Researcher: This site on glycine reductase mixes aromatic rings and prolines with arginines and lysines, mostly on loops. How does a helical minibinder satisfy both greasy and charged surfaces?

Target: MEPVRYVERLNEKYQSLGFPPYQWTINEHAPLTPLEKPLGACRVSMLTTSGASCRGEPGFDPDARNDLRLDAVPSDWPADGFEINDNYYDHTDANADINCQFPIERLRELAADGVIGSVAPRLWSGFMGRIYKRQATLEKAAWLADELKEDGVDLLILVPACPLDHQTAGLVARTVEEAGIPTVCVSTGRDLSAQVKPPRTVFVNFPMGNAFGRPEDRAQQRRILTDALELAASGTTPGELVDLPYDWGEPVTVFFKETTREYQLKK

Starting binder: EELTDEELEDRADWVENIMENSPDPKKLSKEIWDLYKAMKKEKDKEKKKELIKKLMKKLNEYFEKKKEKEKKKK

The two are predicted to dock like this:
């Protein structure tokens, strides 16, 4: 099944609403910092843009613009302890099982099995939604790189959720990589990721919100996470994008805000 | 046709994307650049709304003209 052409569809939608052409960030080259340790010795952190907040903290504002909020998530936080607020992707499955978009439990299992050395003490959730200000994104990403260094992180996995998040995650990945920390993006928007050109990308032809598959499909979630880790360990080509072979089994539905408001009425 | 405050803020943010990510925003046109500066300085909400609307129109005109120029170079 062919990947959705998100750039074309978003441009068409917003131009029909009277917006001038969006100025996407398109890069010819990507940075690459080699991973200098075997995975079994790496401390790994993970970032999602899904609008997930720890219960007990304020929820993300799904209507916010240029919200650079980035929460530290304890790496032992319970998988059922999240609240998702985001208007720009279908998070029904992530509501049921956060591991669809933020496989916190699978990452801990990989550490327990010795596939990675350890999970970092902090994982990250933020860069949610409508962030149009590129320079502010880069500055926040530089701040994140310092926090990752403080935690001794060897590798950051980034999991964008909505379409624009794929550009944001790619910009964050590039900045973190330039600061000396290897990154890999797990993308469900192939053309969005390809044009911003993060250092390493695995592409999964699944709906946005299901980067790691369906609720409770632990084997699929683990395989995709392992594939991302394997690219980080063995990839030598800056900007490499690997198409993963998994099939959703039905058409990948393109999400638009107007079609998903009914999903999000349950606030 | 009256835009909500949210719709106008979306348009203002879109303008920011174009101006921040253009290689030389002054070369878009002097009129667009002057409108952008006026929008950034404007504190009266209603006047700012009118500047945003005008700026959106001028940006659309600019990119349509640029698209036609690129076709002629082929």
């Amino acid at each position: 099944m062919e990947p959705v052409r998100y750039v074309e569809r978003l441009n068409e939608k917003y131009q029909s609403l009277g917006f001038p052409p969006y100025q996407w960030t398109i890069n010819e080259h990507a940075p690459l910092t080699p991973l200098e340790k075997p995975l079994g010795a790496c401390r790994v952190s993970m970032l999602t843009t899904s609008g997930a907040s720890c219960r007990g903290e304020p929820g993300f504002d799904p209507d916010a613009r240029n919200d650079l909020r980035l929460d530290a998530v304890p790496s032992d936080w319970p998988a059922d302890g999240f609240e998702i607020n985001d208007n720009y992707y279908d998070h029904t499955d992530a509501n049921a099982d956060i591991n669809c978009q933020f496989p916190i439990e699978r990452l801990r299992e990989l550490a327990a099995d010795g596939v990675i050395g350890s999970v970092a003490p902090r994982l990250w959730s933020g860069f949610m939604g409508r962030i149009y200000k590129r320079q502010a994104t880069l500055e926040k990403a530089a701040w994140l790189a310092d926090e990752l260094k403080e935690d001794g992180v060897d590798l950051l996995i980034l999991v964008p959720a909505c379409p624009l998040d794929h550009q944001t995650a790619g910009l964050v990945a590039r900045t973190v990589e330039e600061a000396g920390i290897p990154t890999v993006c797990v993308s469900t928007g192939r053309d969005l990721s390809a044009q911003v050109k993060p250092p390493r990308t695995v592409f999964v032809n699944f709906p946005m919100g299901n980067a790691f598959g369906r609720p409770e499909d632990r084997a699929q979630q683990r395989r995709i996470l392992t594939d991302a880790l394997e690219l980080a360990a063995s990839g030598t080509t800056p900007g490499e994008l690997v198409d993963l072979p998994y099939d959703w089994g039905e058409p990948v539905t393109v999400f638009f805000k107007e079609t998903t408001r009914e999903y999000q009425l349950k606030k | 046709e009256e835009l909500t405050d949210e719709e106008l803020e979306d348009r203002a943010d879109w303008v920011e994307n174009i101006m921040e990510n253009s290689p030389d925003p002054k070369k878009l046109s002097k009129e667009i650049w002057d409108l952008y500066k006026a929008m950034k300085k404007e504190k009266d909400k209603e006047k700012k709304k009118e500047l945003i609307k005008k700026l959106m129109k001028k940006l659309n005109e600019y990119f349509e003209k640029k698209k036609e120029k690129e076709k002629k170079k082929k």

Modeller: We compare each trial with the template, the best design so far. All structures and binding effects here are computed, not measured.

Researcher: Binder W14 packs against target Y14, F19, P20, Y22 and Y132, while binder E20 meets target K133, R134 and Q135. What does W14D/E20L do?

Modeller: It greatly impairs predicted binding, and no reliable pose emerges. Replacing a large ring with a charge among aromatics is probably costly, though E20L may contribute.

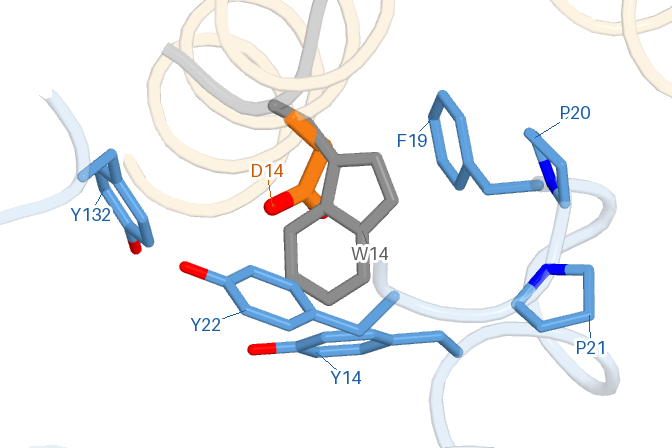
W14D near target F19, P20 and Y22, with old side chains gray, new ones orange and target residues blue. Each close-up shows one of several predicted models, with close polar atoms joined by dashes; only those that persist from model to model count as bonds in the text.

Researcher: Binder E6 pairs with target R130 and K257, R11 touches target F19, and F63 covers target P20, P21 and Q23. How would you categorise E6Q/R11F/F63L?

Modeller: Affinity-reducing, as modelled. Q6 hydrogen-bonds to K257, F11 still touches F19, and L63 reaches only P20. Lost salt bridges and thinner packing could both matter.

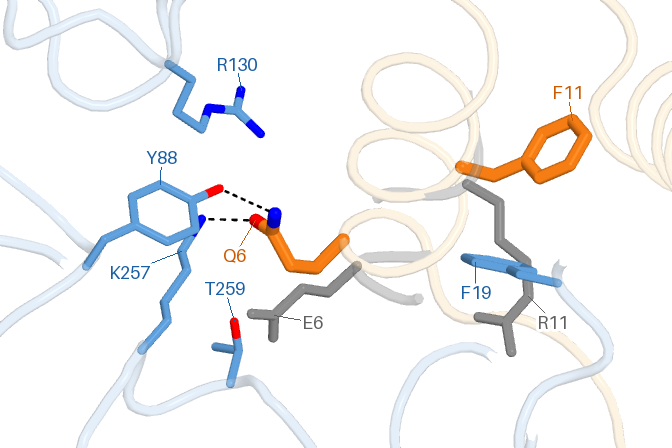
E6Q/R11F near target F19, R130 and K257, with the old binder overlaid on the new pose.

Researcher: Binder M56, on the third helix, rests on target F19 and P20. Does M56F damage binding?

Modeller: It doesn't; predicted binding is stable. The ring keeps both contacts and adds target L265, so either hydrophobic residue seems to fit.

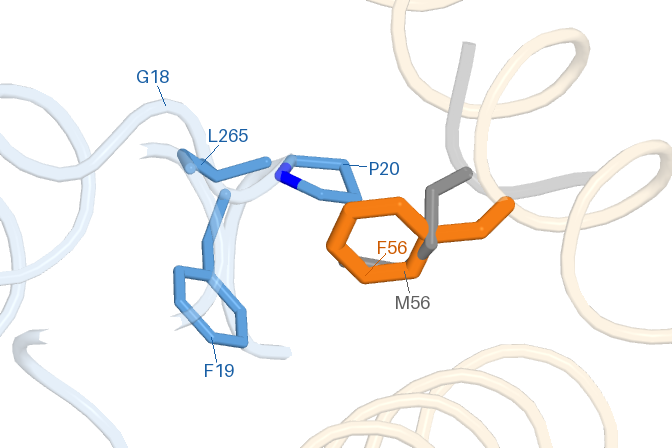
M56F near target F19, P20 and L265.

Researcher: Binder D10 bridges target R65 and R130 and, like R11, touches target F19. True or false: D10R/R11M binds less tightly than the template.

Modeller: False; predicted binding is roughly equal. R10 lies against R65 and near the like charge of R130, while M11 touches F19 and target Y263. That packing may offset the lost salt bridges.

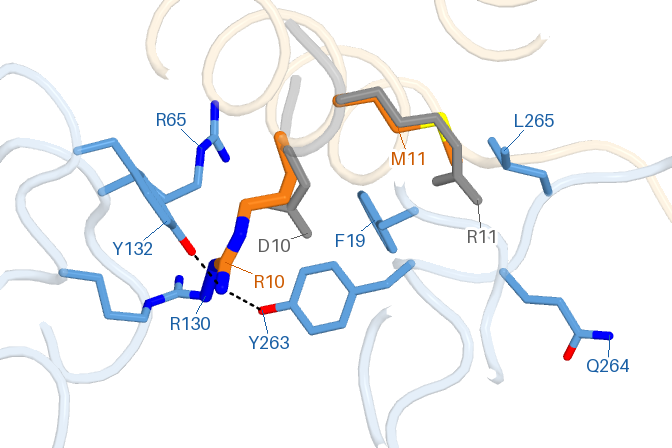
D10R/R11M near target F19, R65, R130 and Y263.

Researcher: Binder N17 hydrogen-bonds to target Y22 and the Q23 backbone, and E20 to the target backbone at R134 and Q135. What does N17E/E20Y do?

Modeller: It impairs predicted binding and leaves the pose uncertain. Glutamate lacks asparagine's hydrogen-bond donor and tyrosine adds bulk, but their effects can't be separated.

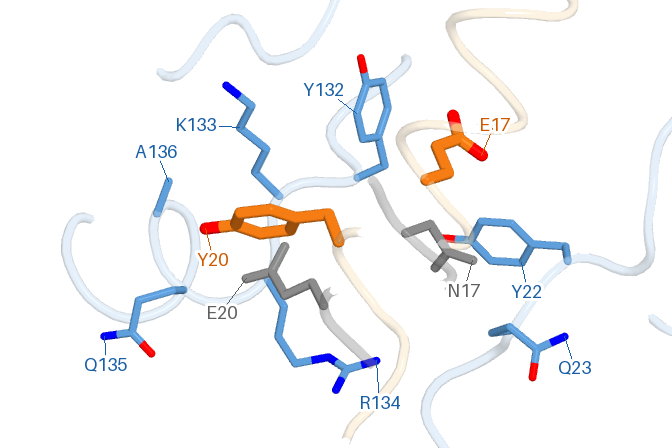
N17E/E20Y near target Y22, Q23 and R134.

Researcher: Binder R11 touches target F19, and D13 pairs with target R65 beside Y132. Where does R11Y/D13K fall?

Modeller: Affinity-neutral, by prediction. Y11 reaches F19 and target P20, and K13 still packs against R65 and Y132, suggesting that the salt bridge at 13 is dispensable.

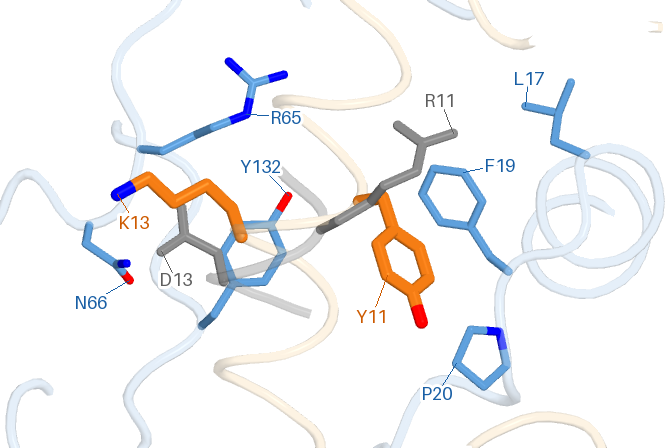
R11Y/D13K near target F19, P20, R65 and Y132.

Researcher: Besides its salt bridges, binder E6 sits near the like charge of target D63, while D13 pairs with target R65. Does E6D/D13N harm binding?

Modeller: No, predicted binding improves, and this becomes the template. The shorter D6 switches to R65, with a salt bridge and a backbone hydrogen bond, while N13 hydrogen-bonds to target N66. Either those bonds or relief from D63 could explain it.

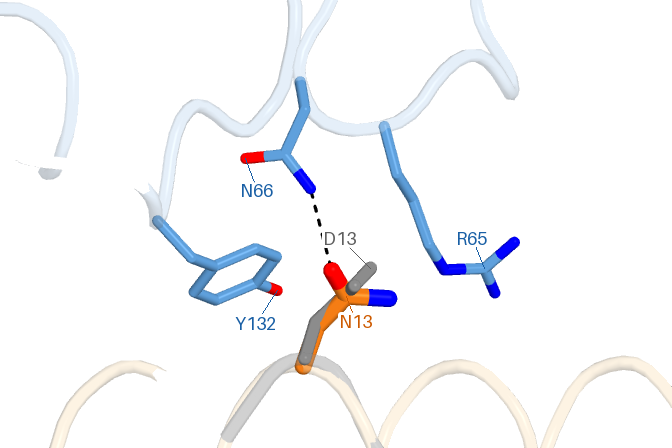
D13N near target R65, N66 and Y132.

Researcher: Binder E16 now leans on target K133, L51 has no lasting target contact, and M56 rests on target F19 and P20. True or false: E16D/L51I/M56F binds less tightly.

Modeller: False; it is predicted to bind more tightly, and all three carry forward. D16 only grazes K133, I51 stays off the target, and F56 keeps the same partners. M56F alone was neutral earlier, and these contacts don't explain the gain.

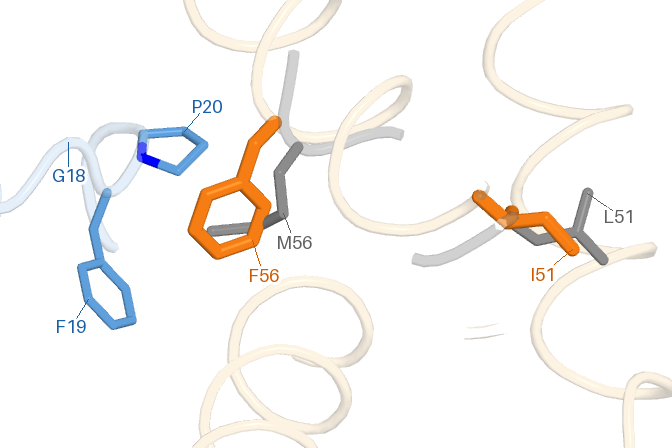
L51I/M56F with target G18, F19 and P20.

Researcher: Binder S22, in a loop, just brushes target Q23. What is the effect of S22I?

Modeller: It enhances predicted binding and joins the template. Isoleucine hardly touches Q23 either, so the interface offers no clear reason.

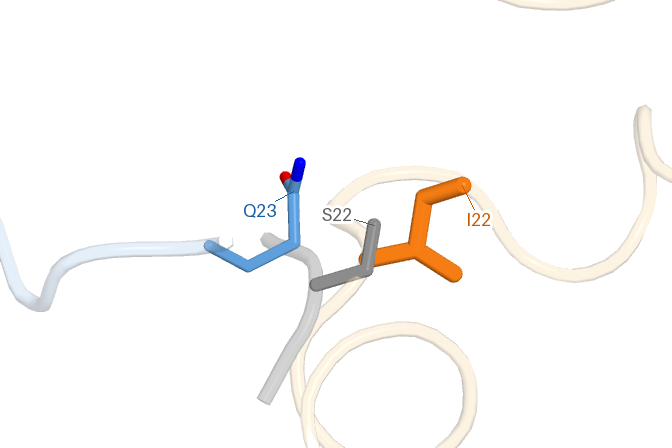
S22I near target Q23.

Researcher: Binder N17 lies against target Y22 and hydrogen-bonds to the Q23 backbone. How do you classify N17H?

Modeller: Affinity-neutral in the predictions. Histidine keeps that bond and adds one to the target Y132 backbone, but the template's salt bridge from binder D16 to target K133 disappears, perhaps cancelling the benefit.

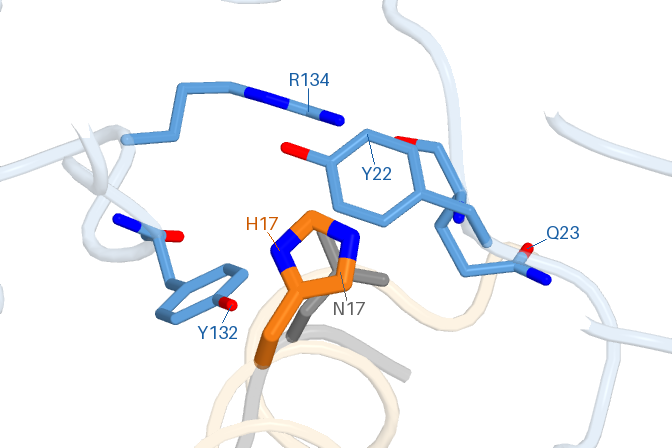
N17H near target Y22, Q23 and Y132.

Researcher: Binder I18 packs against target P20 and Q23, while E20 now only skims target K133 and R134. Does I18V/E20W damage binding?

Modeller: It does; predicted binding suffers. The smaller V18 loses P20, W20 settles against target Y132 and K133, and the D16 salt bridge goes. The added ring apparently cannot compensate.

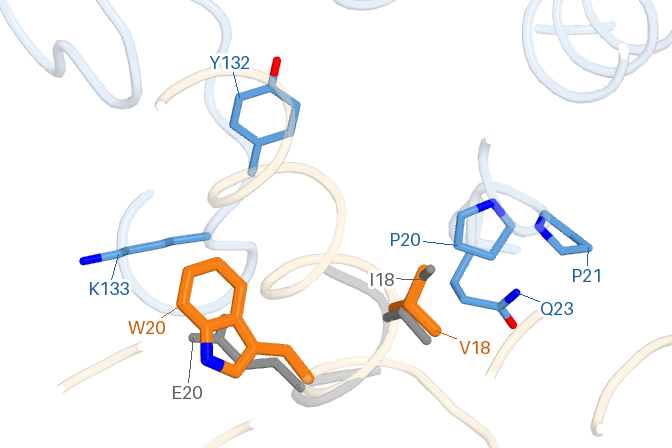
I18V/E20W near target P20, Q23, Y132 and K133.

Researcher: Binder E2 makes no consistent target contact, and R11 touches target F19. True or false: E2A/R11F binds less tightly.

Modeller: True, according to the predictions. A2 stays clear of the target, while F11 keeps F19 and adds target L265. The contacts don't account for the decline.

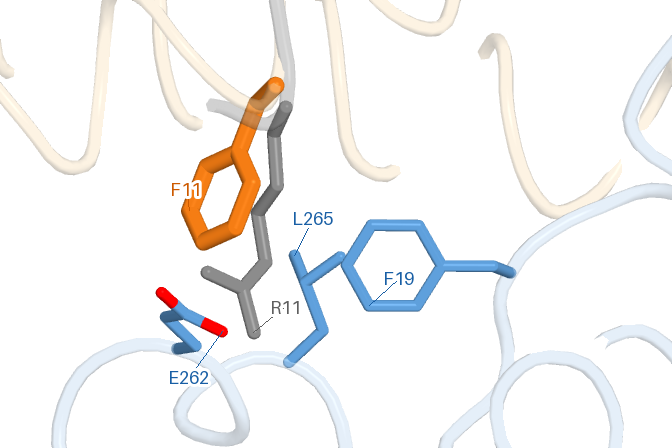
R11F near target F19 and L265.

Researcher: Binder D6 pairs with target R65, N17 bonds to the target Q23 backbone, and I18 covers target P20 and Q23. What does D6R/N17T/I18V do?

Modeller: It severely impairs predicted binding. R6 bonds to the target D63 backbone but gives up R65 and nears the positive target R261. T17 loses Q23, and V18 scarcely reaches the target. Repulsion and poorer fit plausibly combine.

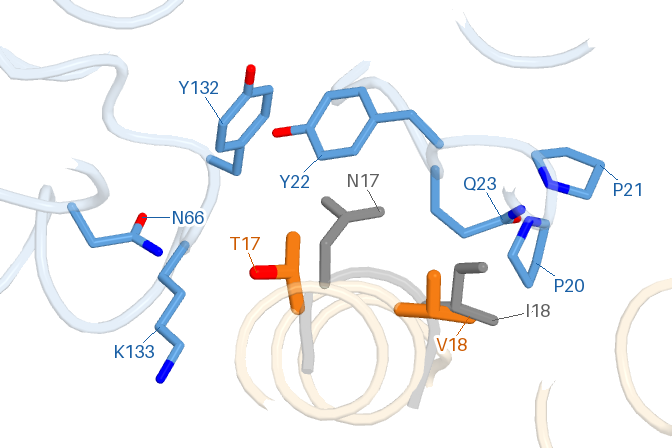
N17T/I18V near target P20, Y22, Q23 and Y132.

Researcher: Binder E9 lies against target R65, N17 bonds to the target Q23 backbone, and F63 covers target P21 and Q23. Which category fits E9D/N17M/F63T?

Modeller: Strongly affinity-reducing, as computed. The pose shifts: D9 leaves the target, M17 and T63 both lose Q23, and binder D6 and D10 lose their R65 salt bridges. Several anchors seem to fail together.

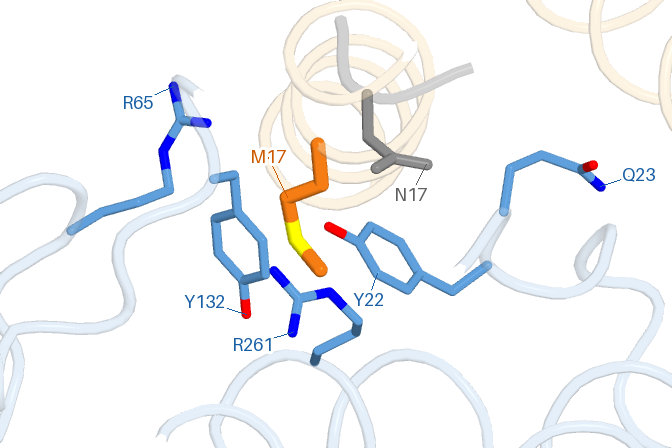
N17M near target Y22, Q23 and Y132.

Researcher: Which design is best overall?

Modeller: The one carrying E6D/D13N/E16D/S22I/L51I/M56F. It is predicted to bind far better than the start, with a confidently modelled interface.

Final binder: EELTDDELEDRANWVDNIMENIPDPKKLSKEIWDLYKAMKKEKDKEKKKEIIKKLFKKLNEYFEKKKEKEKKKK

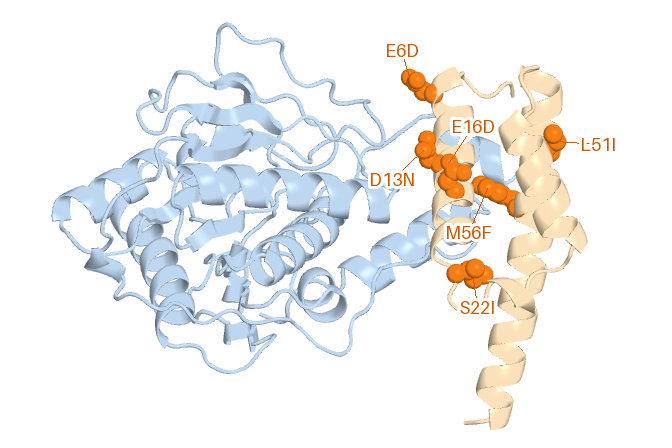
The final complex, with the target pale blue, the binder pale orange and substituted side chains as orange spheres.

Researcher: What does this target want from a binder?

Modeller: The predictions favor hydrophobic cover for the target loop from F19 to Q23, supplied by binder W14, I18, L59, F63 and methionine or phenylalanine at 56. Binder position 17 suits asparagine or histidine, which both hydrogen-bond to the Q23 backbone.

Around that patch, they favor binder aspartates at 6 and 16 facing target R65 and K133, and asparagine at 13 facing target N66. Binder D10 bridges target R65 and R130 but appears replaceable. Isoleucine at binder position 22 helps for unclear reasons.

They argue against charge at binder position 14, arginine at 6, phenylalanine at 11, smaller side chains at 18 or 63, and large hydrophobic ones at 20. Each of these appears only alongside other substitutions, so the individual warnings remain inferences.